Scientist: What is the target, and where does the binder sit?

Colleague: It is tubulin-specific chaperone A from Spirurina nematodes. The site spans helical surfaces and the loops at both ends of the chain shown.

Scientist: Here is the target sequence: MADAALLKEVNIKTGIVKRLVKELACYKKEAEKEESKLKSMKADPKADEYLVKKQAEVLQDTRQMIPNCTQRVVKALEDLKKVSFLELPS

And the starting design, a 91-residue minibinder: GPPVELPQEKRYRAEDENGELQDYIETGTVVGDELIVTQRNANDPDDVESMTIPREIVEAMMRLMEAQAKNDPEALAQVKRKQAMYAKAFQ

Computed backbone of the complex, before any changes:
């Protein structure tokens, strides 16, 4: 039972890593779409300059989420390492 | 695909739910893209628990450990051996 509690903790932390990795992949995909949209807008001589600027801000906001999410993935992996049987001697 | 038992066991001591120290044996088995970790009480054969870790999480952990070990050749060699073991088991 003490080991059952430990395995439950490992399972919870594995789930956290899984969600964060998926979230990170989603931010990367969204940034790719927003960048493509921005490039198309910049190539259009009829594009509204204000709307181009707003699209660039959207892209920048999404890109800023990637380092933050990456740091959360690393922390979640470190937390899993502390309780997991996957640890290796340092 | 058929289960692949990993060649290594981990043995450790920990308190059970009653606060009594017990001897535990931890093993791993790869089935498809999942690592099944089984933990059993050496003193009580009915006391067995298992959980599953997806392949992508195992690989992410190995990459983190590799990065942490890059300035420690002995640690890096151990990480590389574990990576090869998992790569073979997940084939």
């Amino acid at each position: 039972m003490a080991d059952a509690a430990l395995l439950k903790e490992v399972n919870i932390k594995t789930g956290i890593v899984k969600r964060l990795v998926k979230e990170l992949a989603c931010y990367k995909k969204e940034a790719e779409k927003e960048e493509s949209k921005l490039k198309s807008m910049k190539a259009d001589p009829k594009a509204d300059e204000y709307l181009v600027k707003k699209q660039a801000e959207v892209l920048q906001d999404t890109r800023q989420m990637i380092p933050n999410c990456t740091q959360r993935v690393v922390k979640a992996l470190e937390d899993l390492k502390k309780v997991s049987f996957l640890e290796l001697p340092s | 695909g058929p289960p692949v038992e990993l060649p290594q066991e981990k043995r450790y001591r920990a308190e059970d739910e009653n606060g009594e120290l017990q001897d535990y044996i931890e093993t791993g088995t790869v089935v498809g893209d999942e690592l099944i970790v089984t933990q059993r009480n050496a003193n009580d054969p009915d006391d067995v628990e298992s959980m599953t870790i997806p392949r992508e999480i195992v690989e992410a952990m190995m990459r983190l450990m590799e990065a942490q070990a890059k300035n420690d050749p002995e640690a890096l060699a151990q990480v590389k051996r574990k990576q090869a073991m998992y790569a073979k088991a997940f084939q």

Colleague: Every structure and outcome here is computed by prediction, not measured.

Scientist: Do the first replacements in the binder, lysine 10 to aspartate and glutamate 15 to tyrosine, leave affinity intact?

Colleague: No, predicted affinity drops, so the start remains the running best. Both lie in strand 1, where Lys10 grazes target Phe85 and Glu87 and Glu15 has no steady partner. Aspartate might repel Glu87, but the variant cannot be placed reliably.

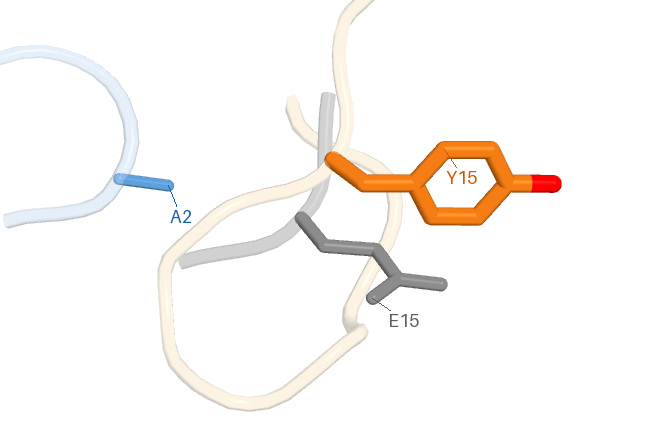
Glutamate 15 to tyrosine near target Ala2, overlaid on the earlier pose, with the old side chain gray, the new orange and target residues blue. Dashes in these pictures mark polar contacts in a single prediction; the discussion ignores those that don't recur across predictions.

Scientist: How would glutamate 26 to lysine with glutamine 78 to leucine change the interaction?

Colleague: They are predicted to strengthen it, and both carry forward. Position 26, in strand 2, still rests against target Phe85, while 78, in helix 2, only brushes target Leu88. Removing an acid near target Glu87 may help, though neither replacement is isolated.

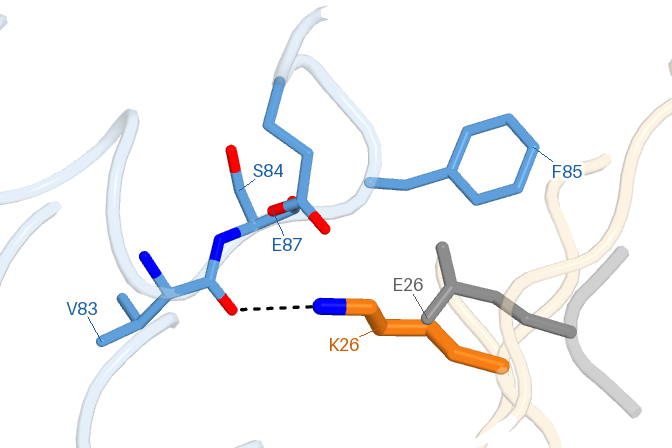
Glutamate 26 to lysine, with target Phe85 and Glu87.

Scientist: Claim: the lysine 26 to methionine variant and the running best bind about equally. True or false?

Colleague: False; it is predicted to bind better and becomes the running best. Methionine keeps target Phe85 and adds Leu6 and Leu7, and a flexible, nonpolar chain plausibly suits that greasy cluster. Binder Glu15 also gains a backbone hydrogen bond with target Ala4.

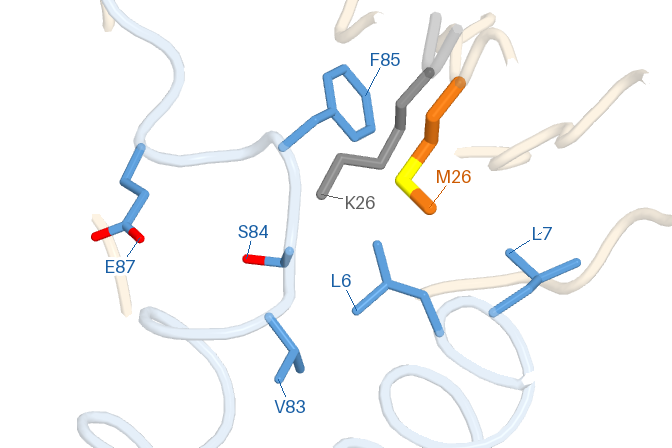
Lysine 26 to methionine, with target Leu6, Leu7 and Phe85.

Scientist: Does affinity survive glutamate 15 to isoleucine with glutamine 39 to arginine?

Colleague: No, it falls in the prediction, so neither stays. The backbone bond at 15 shifts from target Ala4 to Asp3. Position 39, in strand 3, still meets target Leu7, a poor partner for a charge. Binder Leu6 and Leu35 lose target Phe85, and either replacement could be responsible.

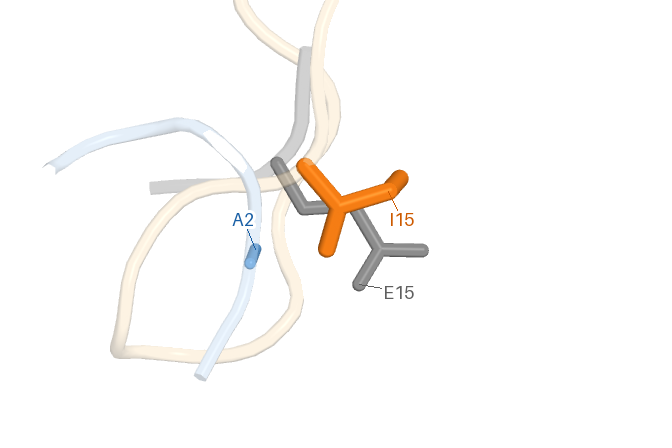
Glutamate 15 to isoleucine near target Ala2, with the old binder overlaid on the new pose.

Scientist: What would alanine 14 to valine with glycine 28 to glutamate do?

Colleague: The pair is expected to weaken binding greatly and is discarded. Ala14, in strand 1, touches target Ala2 and Asp3; Gly28, in strand 2, skims target Phe85. Larger side chains may crowd these spots, but there is no dependable pose to confirm it.

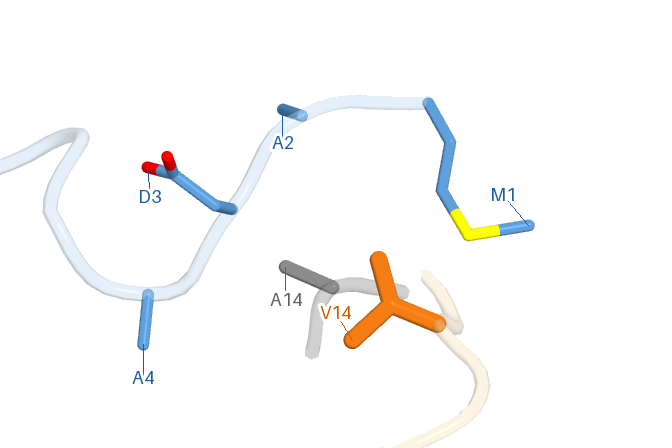
Alanine 14 to valine near target Ala2 and Asp3, overlaid on the earlier pose.

Scientist: Is it true that methionine 51 to glutamine binds about as well as the running best?

Colleague: True, as modelled, and methionine stays. In strand 4, glutamine keeps target Leu7 and Asn11 but loses Val10. This partly polar patch apparently accepts an amide of similar length.

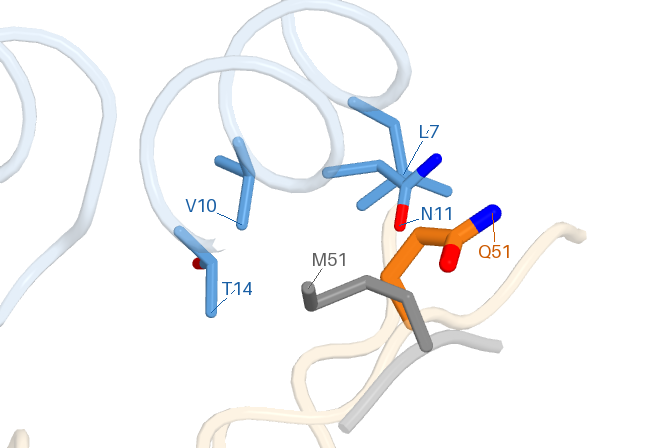
Methionine 51 to glutamine, with target Leu7, Val10 and Asn11.

Scientist: Does glutamine 68 to aspartate preserve affinity?

Colleague: No, computed affinity drops, so glutamine stays. From helix 1, Gln68 hydrogen-bonds to target Glu78 and Lys81. Aspartate makes a salt bridge with Lys81 but loses Glu78. A neutral amide probably suits oppositely charged neighbours better.

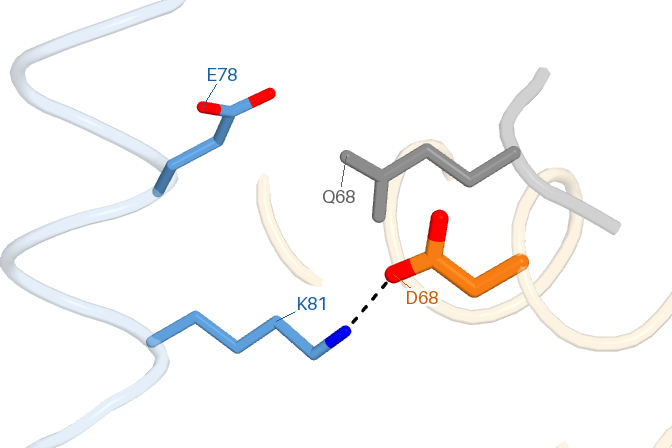
Glutamine 68 to aspartate, with target Glu78 and Lys81.

Scientist: How would methionine 26 to leucine with glutamate 49 to methionine affect binding?

Colleague: They would weaken predicted binding, and neither is kept. Leucine loses target Leu7 and only grazes Leu6 and Phe85. Met49, in strand 4, makes just faint contact with target Ala2, Ala4 and Leu7. Lost reach at 26 is a plausible cause.

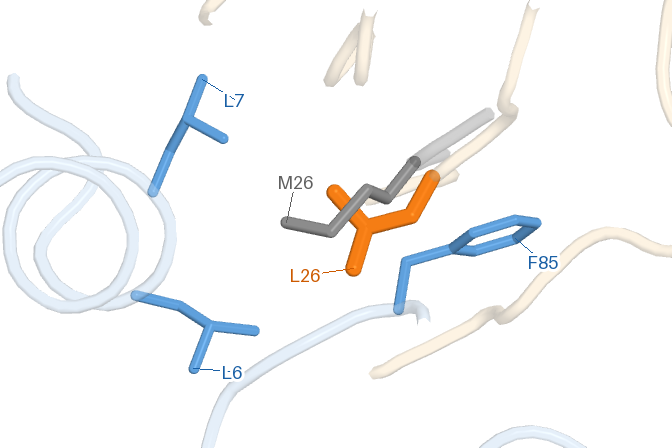
Methionine 26 to leucine, with target Leu6, Leu7 and Phe85.

Scientist: Claim: glutamate 17 to lysine with methionine 61 to isoleucine makes no difference. True or false?

Colleague: False; predicted binding improves, giving a new running best. Lys17, in a loop, now brushes target Asp3, a complementary charge. Ile61, in helix 1, keeps target Leu77, Leu80, Lys81 and Leu86, a largely nonpolar pocket. Binder Gln39 gains a hydrogen bond to target Leu7's backbone. The credit cannot be divided.

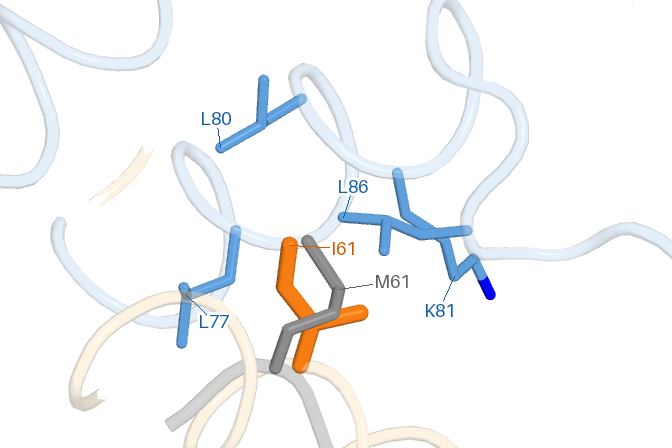
Methionine 61 to isoleucine, with target Leu77, Leu80, Lys81 and Leu86.

Scientist: Does tyrosine 12 to arginine leave affinity intact?

Colleague: No, predicted affinity falls sharply, so tyrosine stays. Either residue touches target Leu6 from strand 1. However, binder Lys10 trades Leu6 for a salt bridge with target Glu87, and the Gln39 hydrogen bond disappears. A ring may suit Leu6 better than an unpaired charge does.

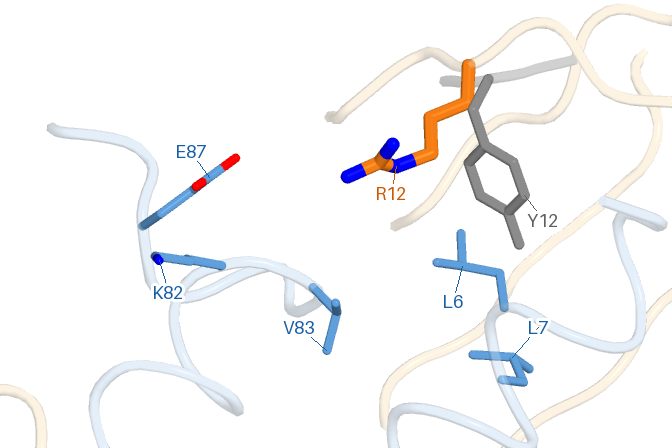
Tyrosine 12 to arginine, with target Leu6, Leu7 and Glu87.

Scientist: How would lysine 82 to tyrosine change the interaction?

Colleague: It likely wouldn't, by the prediction, and is not adopted. From helix 2, Lys82 hydrogen-bonds to the backbone of target Leu86 and Leu88. Tyrosine instead lies against Leu88, while binder Gln8 gains a bond to target Phe85's backbone, perhaps an even trade.

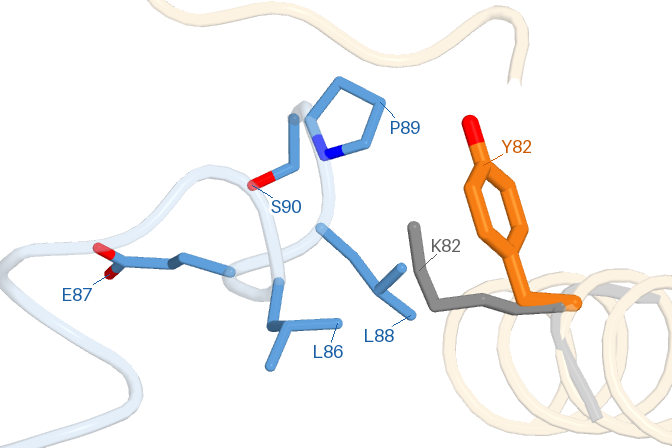
Lysine 82 to tyrosine, with target Leu86, Leu88 and Pro89.

Scientist: True or false: tyrosine 12 to arginine with isoleucine 25 to valine matches the running best?

Colleague: False; it is predicted to bind worse and is dropped. Arg12 keeps target Leu6 and now forms a salt bridge with Asp3, which may soften the loss. Position 25, in strand 2, has no steady target contact with either side chain.

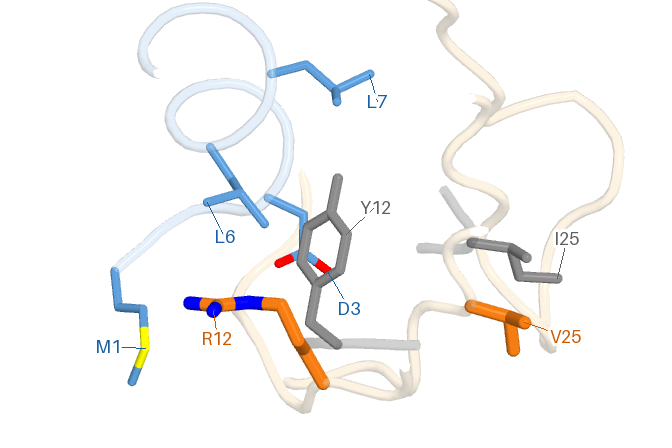
Tyrosine 12 to arginine and isoleucine 25 to valine, with target Asp3 and Leu6.

Scientist: Does affinity hold with tyrosine 12 to arginine and methionine 51 to glutamine?

Colleague: Yes, predicted affinity is intact, though the running best stands. Arg12 again pairs with target Asp3, and Gln51 keeps target Leu7 and Asn11 while losing Val10 and Thr14. The contacts do not explain why glutamine offsets arginine's cost.

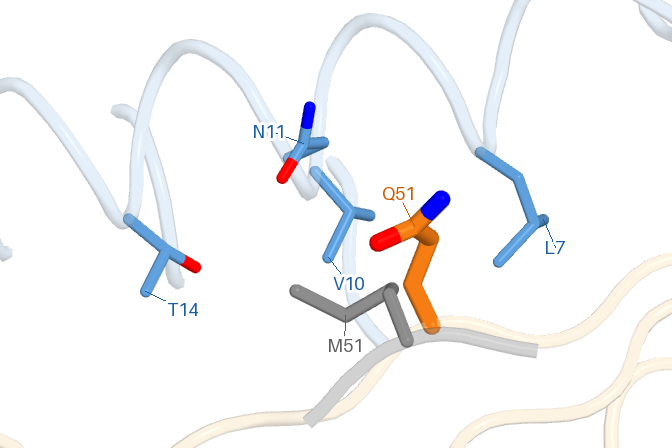
Methionine 51 to glutamine, with target Leu7, Val10, Asn11 and Thr14.

Scientist: What would tyrosine 12 to arginine do alongside lysine 82 to tyrosine?

Colleague: Modelled binding would weaken greatly, so the pair is rejected. Arg12 touches target Leu6 without the Asp3 bridge, and Tyr82 swaps backbone bonds for contact with target Leu88 and Pro89. Their separate results point to arginine as the likelier cause.

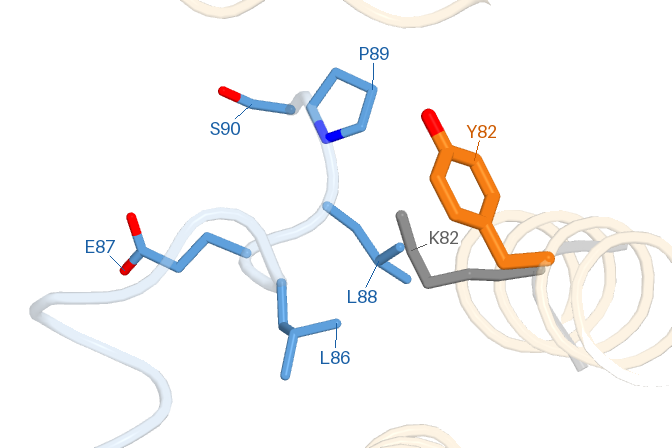
Lysine 82 to tyrosine, with target Leu86, Leu88 and Pro89.

Scientist: Claim: methionine 26 to leucine alone binds about equally. True or false?

Colleague: False; predicted binding is worse, and methionine stays. Met26 spans target Leu6, Leu7, Val10 and Phe85, whereas leucine holds only Leu6. Both are hydrophobic, so length and flexibility seem to matter.

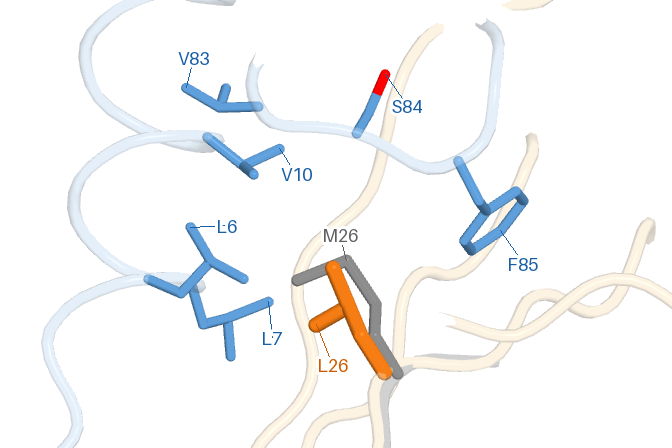
Methionine 26 to leucine, with target Leu6, Leu7, Val10 and Phe85.

Scientist: Is affinity retained with tyrosine 12 to arginine and glutamate 15 to arginine?

Colleague: No, it is expected to drop, and neither carries forward. Arg12 touches target Leu6 and hydrogen-bonds to Asp3's backbone. Arg15 keeps the backbone bond with target Ala4 and adds one with Ala2. Binder Val37 loses target Leu7, and the extra polar bonds apparently fail to compensate.

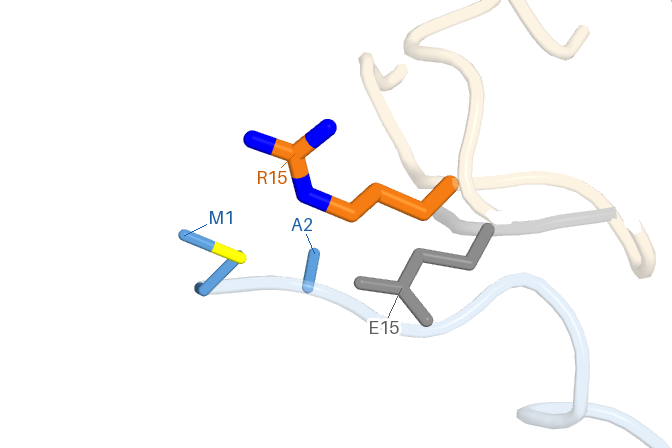
Glutamate 15 to arginine, with target Met1 and Ala2.

Scientist: How would tyrosine 24 to phenylalanine, methionine 62 to tyrosine and lysine 82 to tyrosine change things?

Colleague: They would strengthen predicted binding, making a new running best. Phe24, in strand 2, loses target Ala4. Tyr62, in helix 1, keeps target Leu86 and adds a hydrogen bond to its backbone, while Tyr82 covers target Leu88 and Pro89. Tyr62 may restore the Leu86 bond that Lys82 provided, but its contribution is not isolated.

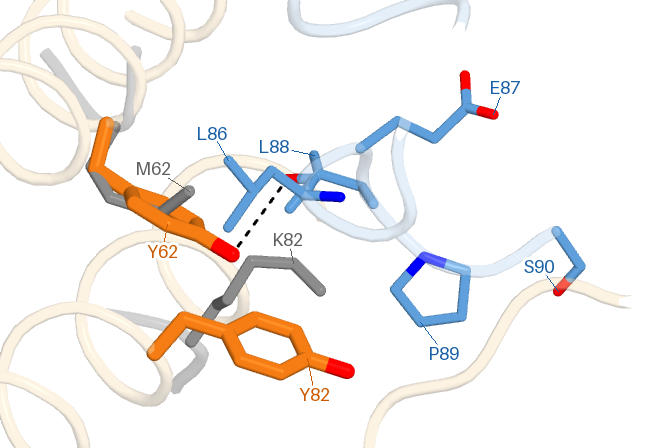
Lysine 82 to tyrosine and methionine 62 to tyrosine, with target Leu86, Leu88 and Pro89.

Scientist: True or false: lysine 10 to valine with glutamine 39 to valine binds about equally?

Colleague: False; it is computed to bind worse and is set aside. Lys10 lies along target Leu6, Val83, Ser84 and Phe85 and hydrogen-bonds to the backbone of target Lys82, whereas valine just grazes Phe85. Val39 touches target Ala2, Asp3 and Leu7 but loses the hydrogen bond. Both valines probably lack the reach and polar tip needed.

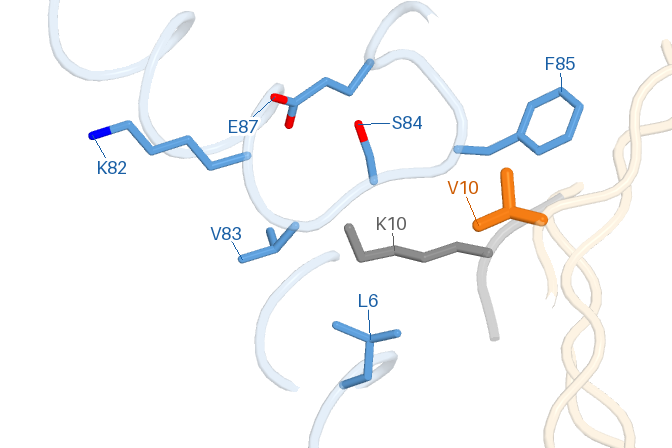
Lysine 10 to valine, with target Leu6, Lys82, Val83, Ser84 and Phe85.

Scientist: Which design is best overall?

Colleague: The one with Lys17, Phe24, Met26, Ile61, Tyr62, Leu78 and Tyr82. It is predicted to bind far better than the start, with a confidently modelled interface: GPPVELPQEKRYRAEDKNGELQDFIMTGTVVGDELIVTQRNANDPDDVESMTIPREIVEAIYRLMEAQAKNDPEALALVKRYQAMYAKAFQ

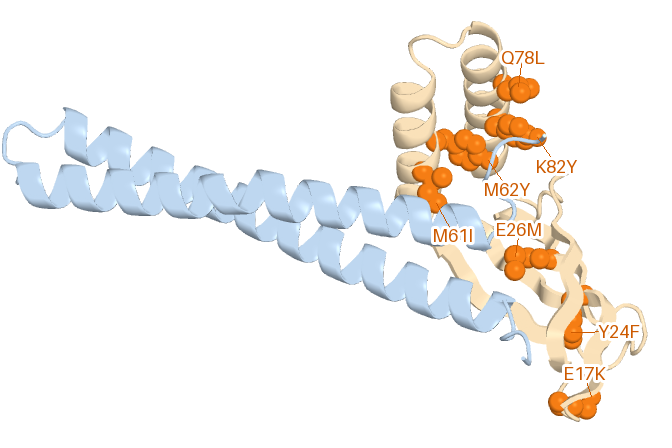
The final complex, target pale blue and binder pale orange, with side chains that differ from the start as orange spheres.

Scientist: So what does this target want from a binder?

Colleague: The predictions favor nonpolar coverage edged with hydrogen bonds. On the binder's sheet, flexible Met26, with Tyr12, Leu35 and Val37, covers the patch around target Leu6, Leu7 and Phe85. Long, polar-tipped Lys10 and Gln39 reach the target's backbone, and position 51 accepts methionine or glutamine. On the binder's helices, hydrophobic Ile61 sits against target Leu77, Leu80 and Leu86, tyrosines 62 and 82 together cover target Leu86 to Pro89, and neutral Gln68 meets target Glu78.

The predictions disfavor leucine at binder position 26, aspartate at 68 and, in most combinations, arginine at 12. Shortening 10 and 39 or enlarging 14 and 28 also looks risky, though that evidence comes only from paired replacements.